Side-chain swaps in a nanobody against Protein-PII uridylyltransferase

The nanobody covers a patch of strands, their neighbouring loops and the start of a helix on Protein-PII uridylyltransferase from Oscillatoriophycideae. The sequence used here may be a single domain of that enzyme. All structures and binding changes come from computation, and none is a laboratory measurement.

Target sequence: MSTETYINHPNFGLLYRICLIADNQELFTTLYAQRLYFLVSNHPDGLQFQPITRNEARINVENRLRMLRRNRQMSEYQELMKVHQRNF

Starting nanobody: QVQLQESGGGLVQAGGSLRLSCAASGSISSDYFLTWYRQAPGKQREWVATMLANGGTMYASSVEGRFTLSRDNAKNTVYLQMNSLKPEDTAVYYCNLATDSVRYWGQGTQVTVSS

Predicted starting complex, target first:
């Protein structure tokens, strides 16, 4: 699990973390460059930044929210809900 | 409504090259991602490369430096130039076009890299 709130993309500058999506896969978005969303994962040769559409990002966040509520992780759920409302 | 047609697959020896095409028919008037995925037998589909509507390109680490995306806007076609092919590049390659509301898939084209 990554603990970094910000990471640097070689072409799009600073990205900030939205949430965990799967084991070793996290959703990030651009801070200053054009709005893009990335699934970020660890690979043997470093981080891989897979671009996804805004709608795919929204669906991933909504799936995570459902899982957090199902598992009764309500503190993390409430924080992610704020991010969802602000970004989507 | 958009239809995608992949072409250019085939059998090639390791170290060789192939050029895949993804031709779109129909009207594409919004921002889109055009993405190549591949799937080898018994494995999950994996991301290969993406072209943004503005022409920006991004590549999976396993293909960066060997694969290159290009586009001919007049023909509504995106190309994947695959150089220095390896047996592990063997897979069915799929073209995907995604907008914020809809996604389209092609039927796939087989790429086989022999040793």
């Amino acid at each position: 699990m990554s603990t970094e709130t910000y990471i640097n993309h070689p072409n799009f500058g600073l990205l900030y973390r939205i949430c965990l999506i799967a084991d070793n896969q996290e959703l990030f978005t651009t801070l200053y460059a054009q709005r893009l969303y990335f699934l970020v994962s660890n690979h043997p040769d470093g981080l891989q930044f897979q671009p996804i559409t805004r709608n795919e990002a929204r669906i991933n966040v909504e799936n995570r929210l459902r899982m957090l509520r199902r598992n009764r992780q309500m503190s993390e759920y409430q924080e992610l809900m704020k991010v969802h409302q602000r970004n989507f | 409504q958009v239809q995608l047609q992949e072409s250019g697959g085939g059998l090639v020896q390791a170290g060789g090259s192939l050029r895949l095409s993804c031709a779109a028919s129909g009207s594409i008037s919004s921002d889109y991602f055009l993405t190549w995925y591949r799937q080898a037998p018994g494995k999950q589909r994996e991301w290969v490369a993406t072209m943004l509507a503005n022409g920006g390109t991004m590549y999976a680490s396993s293909v960066e430096g060997r694969f290159t995306l290009s586009r001919d806007n007049a023909k509504n076609t995106v190309y994947l130039q695959m150089n220095s092919l390896k047996p592990e590049d063997t897979a069915v390659y799929y073209c995907n076009l995604a907008t914020d509301s809809v996604r389209y898939w092609g039927q796939g084209t087989q790429v086989t890299v022999s040793s």

Residues are numbered sequentially along each chain, without an antibody numbering scheme. At the start, the binder's CDR1 lies against target residues Pro51 to Thr53, CDR2 covers Phe12, Leu36, Phe38 and Pro51, and CDR3 meets Asn55 and Glu56. The binder's framework runs along the target strand from Gln48 to Pro51. Each design makes one swap in the running best, initially this starting nanobody.

With D100F, the binder is predicted to underperform the running best by a wide margin. Asp100 in CDR3 hydrogen bonds to the target's Asn55 through both its side chain and its backbone, whereas the phenylalanine design has no reliable pose. A bulky ring that cannot accept hydrogen bonds probably suits this polar spot poorly.

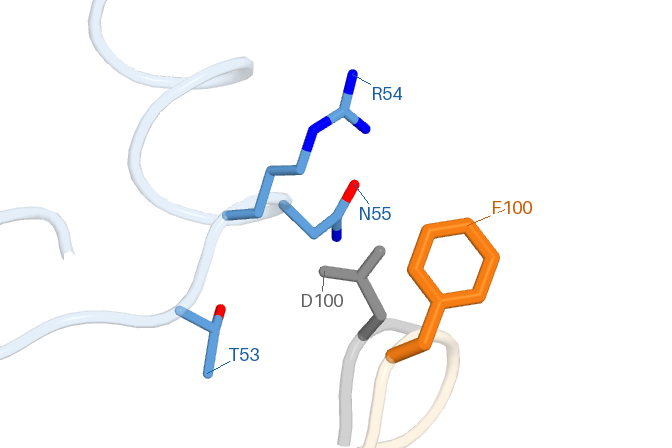
D100F laid onto the earlier pose near Thr53, Arg54 and Asn55, with the old side chain gray, the new one orange and the target's residues blue. These views use one predicted model apiece and draw its polar contacts as dashes; some don't hold up in repeat predictions, and the text doesn't count them.

On L52W, predicted binding goes down. Leu52 in CDR2 rests on the target's Leu36, and tryptophan also reaches Phe12, Phe38 and Pro51. The binder's Met58 leaves Pro51 and picks up His9 and Phe49. The large ring may be crowding its neighbour, so broader contact need not mean a better fit.

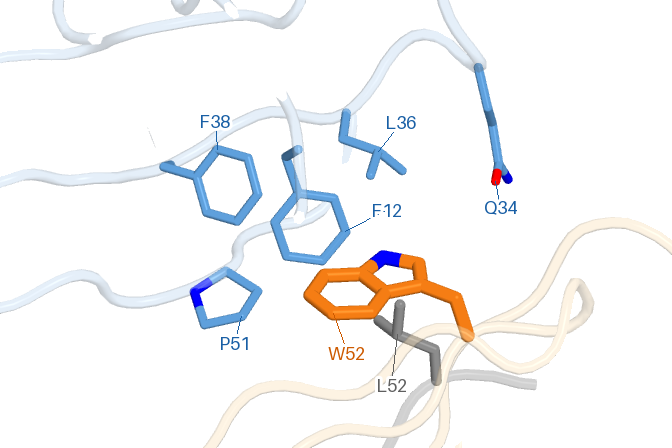
L52W with the target's Phe12, Gln34, Leu36, Phe38 and Pro51.

Modelling T50I suggests much poorer binding to the target. Both threonine and isoleucine at this CDR2 position touch the target's Pro51, but the pose shifts. Although new contacts form, the binder's Phe33 loses Pro51, Trp47 loses Gln48 and Met58 loses Phe38. There seems to be little room for a larger side chain here.

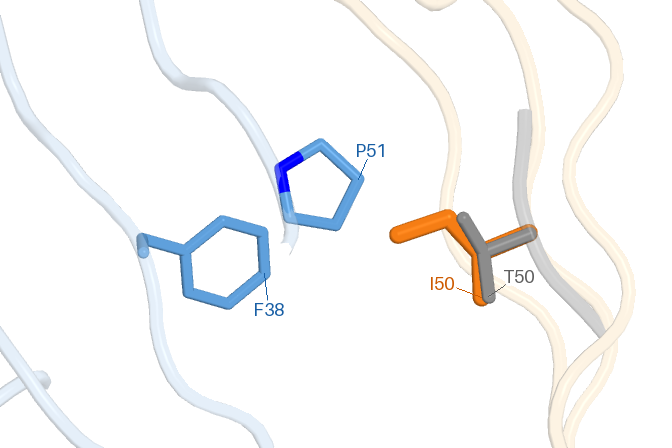
T50I beside the target's Phe38 and Pro51, with the old binder laid onto the new pose.

For F33L, the predicted result is a gain over the running best. Leucine in CDR1 keeps the contacts that phenylalanine makes with the target's Pro51, Ile52 and Thr53, and the binder's Leu52 now reaches Phe12. A smaller nonpolar side chain may let the loops settle more comfortably. This design becomes the running best.

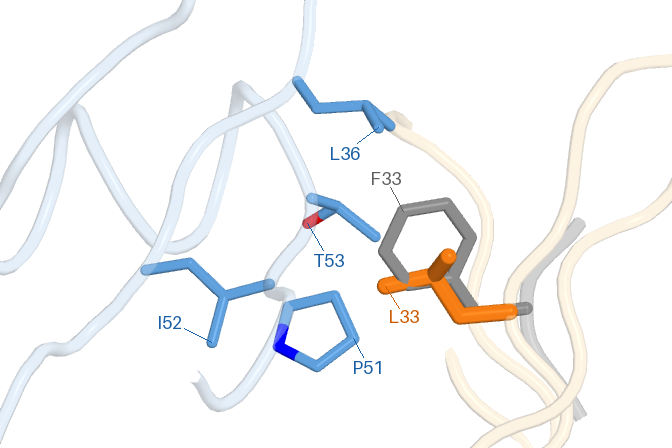
F33L with the target's Leu36, Pro51, Ile52 and Thr53.

The L33K design is expected to fall far short of the running best. Leucine lies against the target's Pro51, Ile52 and Thr53, while lysine yields no dependable model of the complex. Placing a charge against this largely nonpolar stretch is a likely cost.

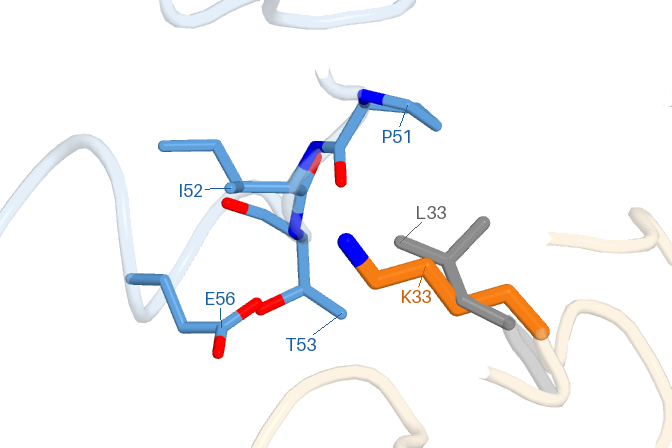
L33K laid onto the earlier pose near the target's Pro51, Ile52, Thr53 and Glu56.

With T99R, computed binding drops. Thr99 in CDR3 only grazes the target's Thr53, and arginine finds no lasting partner. Elsewhere, the binder's Met58 gains Phe49, but Leu33 loses Pro51, Leu52 loses Leu36, and Asn54 gives up a hydrogen bond to Gln34. The swap appears to disturb the other loops while adding no contact of its own.

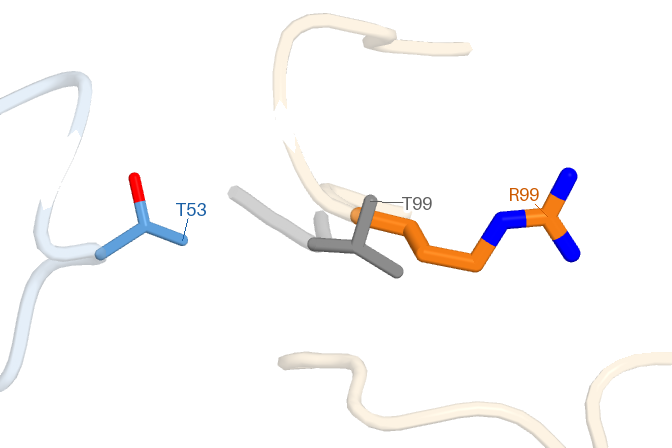
T99R next to the target's Thr53.

Modelling T99I points to much weaker binding. The light touch of threonine on the target's Thr53 gives way to a complex that cannot be placed with confidence. So slight a contact does not explain the loss, though threonine may help shape CDR3.

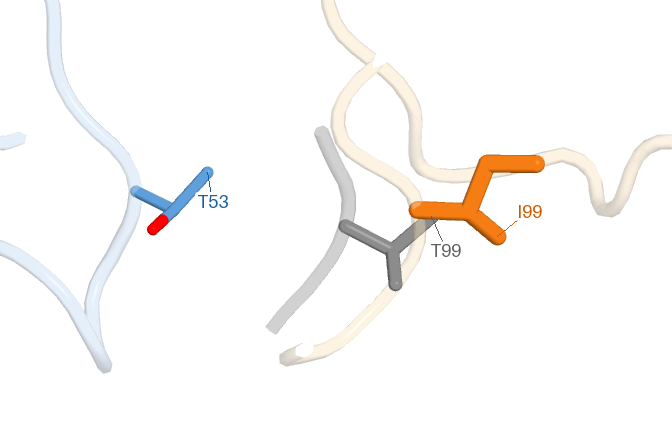
T99I laid onto the earlier pose beside the target's Thr53.

For T50L, the prediction is a large loss relative to the running best. Threonine sits against the target's Pro51, and leucine leaves the pose unresolved. Both larger hydrophobic replacements fare badly, which suggests that this position needs threonine's small size, its hydroxyl, or both.

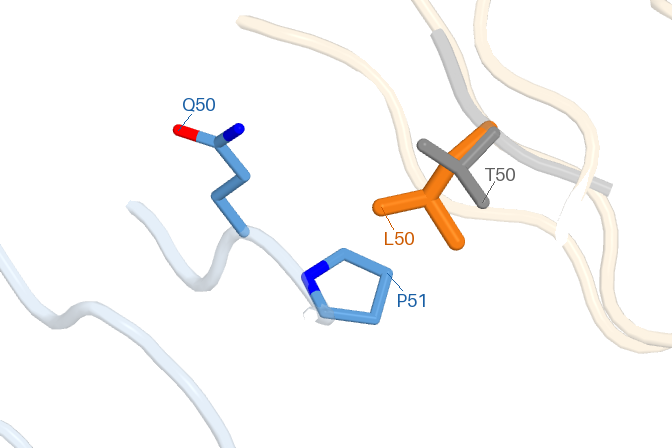
T50L laid onto the earlier pose near the target's Gln50 and Pro51.

The L52M design is predicted to perform like the running best. Leucine touches the target's Phe12 and Leu36, while methionine touches Phe12 and Pro51. The binder's Met58 trades Phe38 for Phe49, and Asn54 loses its bond to Gln34. A nonpolar side chain of similar size seems to be tolerated, and the running best keeps leucine.

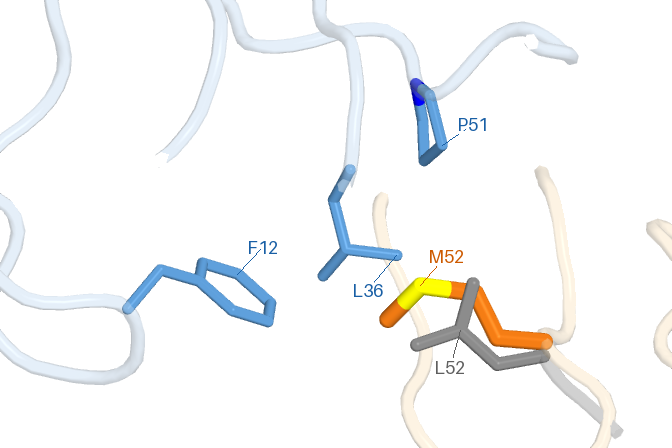
L52M with the target's Phe12, Leu36 and Pro51.

On M58R, expected binding falls steeply. Met58 in CDR2 lies on the target's Phe12, Phe38 and Pro51, and the arginine design has no trustworthy pose. Arginine can stack on aromatic rings, but here the cost of shielding its charge from water probably dominates.

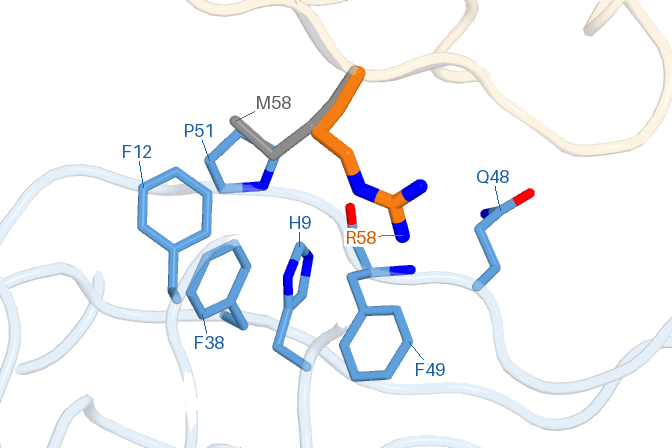
M58R laid onto the earlier pose among the target's His9, Phe12, Phe38, Gln48, Phe49 and Pro51.

Modelling L33R suggests far poorer binding. Leucine's packing against the target's Pro51, Ile52 and Thr53 again gives way to an uncertain pose. As with lysine, a long, positively charged side chain seems mismatched here, even with the target's acidic Glu56 nearby.

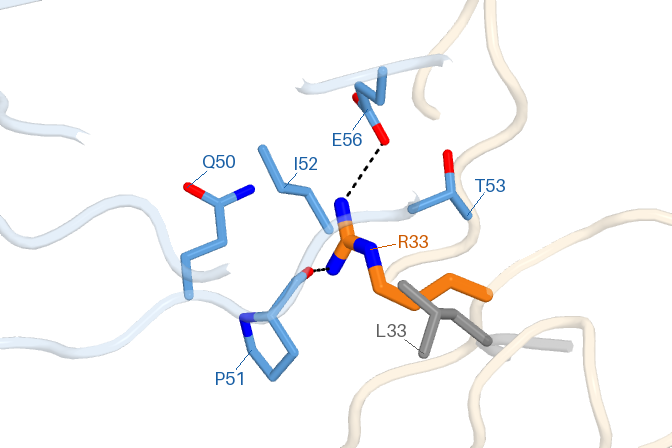
L33R with the target's Gln50, Pro51, Ile52, Thr53 and Glu56.

For D100R, the computed result is a heavy loss. In the running best, Asp100 rests against the target's Arg54 and hydrogen bonds to its backbone. With arginine, no convincing pose emerges, plausibly because the swap removes a hydrogen bond acceptor and brings two positive charges together.

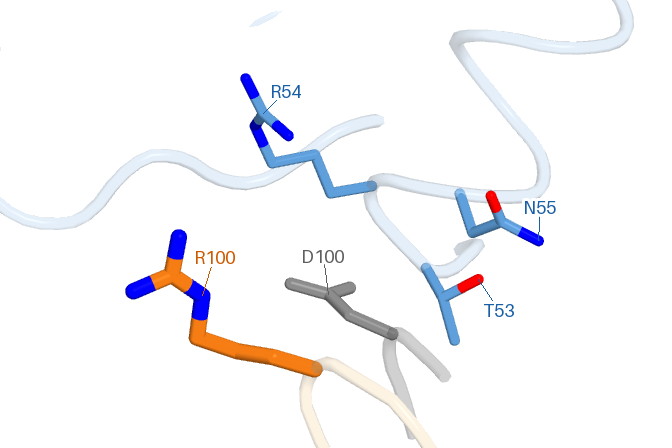
D100R with the target's Thr53, Arg54 and Asn55.

With D100I, the binder is predicted to trail the running best by a long way. Isoleucine cannot reproduce aspartate's side-chain bond to the target's Arg54 backbone, and the pose is again unreliable. Aromatic, basic and aliphatic replacements all fare badly, suggesting that the small carboxylate itself matters at the start of this helix.

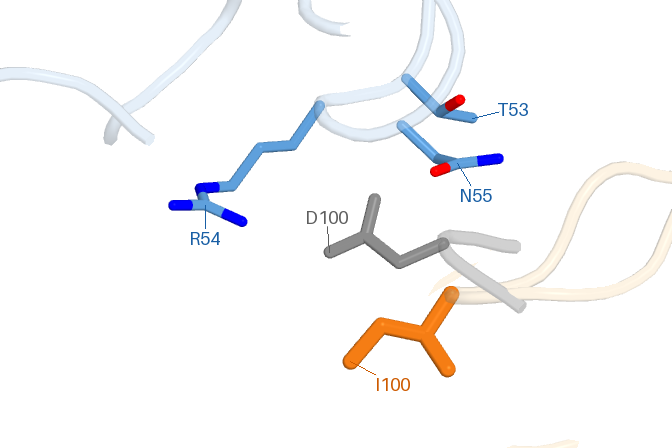
D100I laid onto the earlier pose near the target's Thr53, Arg54 and Asn55.

On M58F, predicted binding goes up. Phenylalanine keeps methionine's partners on the target, Phe12, Phe38 and Pro51, and a rigid aromatic ring may fit those rings better than a flexible chain does. The gain comes even though the binder's Leu33 and Trp47 lose Pro51 and Leu52 loses Phe12. The running best now carries F33L/M58F.

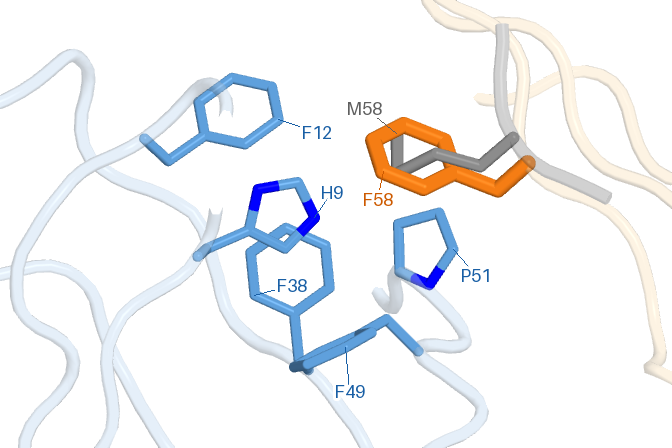
M58F with the target's His9, Phe12, Phe38, Phe49 and Pro51.

Modelling L33V indicates much weaker binding. Leucine touches the target's Ile52 and Thr53, but valine reaches only Thr53. The binder's Asn54 also loses its bond to Gln34, while Asp100 gains a backbone bond to Asn55. Valine is probably too short, so the benefit of shrinking this side chain has a limit.

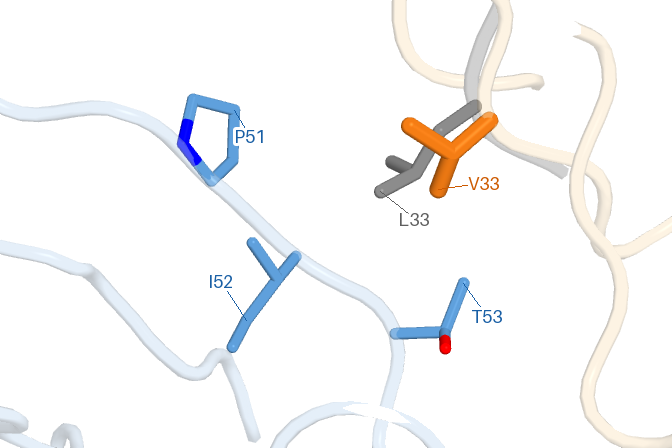
L33V with the target's Pro51, Ile52 and Thr53.

For L52E, the predicted result is a loss relative to the running best. Leucine lies on the target's Leu36 and Pro51, whereas glutamate only brushes Leu36. The binder's Asn54 loses Gln34 and Ser61 loses its packing on His43, though Asp100 gains a backbone bond to Asn55. A carboxylate likely makes a poor partner for this nonpolar surface.

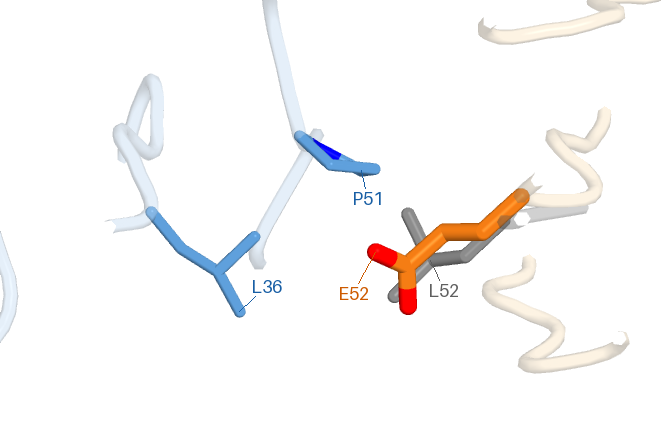
L52E with the target's Leu36 and Pro51.

The best design overall is F33L/M58F, which has a confidently modelled interface and is predicted to bind far better than the starting nanobody.

Final nanobody: QVQLQESGGGLVQAGGSLRLSCAASGSISSDYLLTWYRQAPGKQREWVATMLANGGTFYASSVEGRFTLSRDNAKNTVYLQMNSLKPEDTAVYYCNLATDSVRYWGQGTQVTVSS

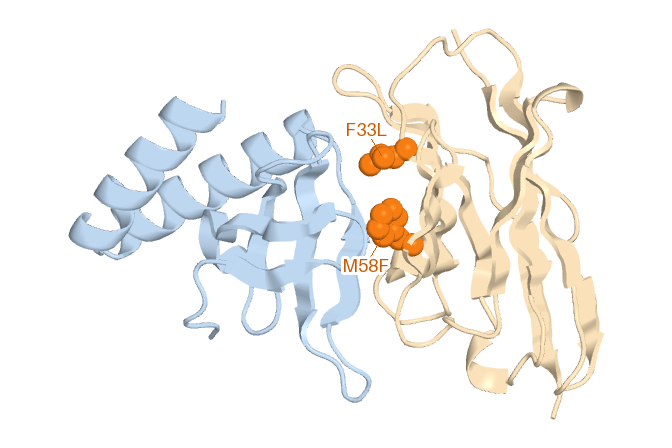
The whole final complex, with the target pale blue, the binder pale orange and the side chains changed by F33L/M58F as orange spheres.

The predictions favor a binder that covers the target's nonpolar patch with well-sized side chains. Binder position 58 does best with phenylalanine against Phe12, Phe38 and Pro51. Position 33 does best with leucine against Ile52 and Thr53, ahead of both the larger phenylalanine and the shorter valine. Position 52, over Leu36 and Pro51, takes leucine or methionine, while position 50 favors threonine against Pro51.

At the polar edge, the models favor keeping the binder's Asp100 against the target's Arg54 backbone, with Thr99 beside it. The final interface also includes the binder's Trp47 along Gln48 to Gln50, hydrogen bonds from Asn54 to Gln34 and from Ser61 to His43 and Gln48, and a salt bridge from Arg103 to Glu56, although no swap tests these four binder residues. The predictions argue against positive charges at binder positions 33 and 58, glutamate or tryptophan at 52, larger side chains at 50 and 99, and giving up the aspartate at 100.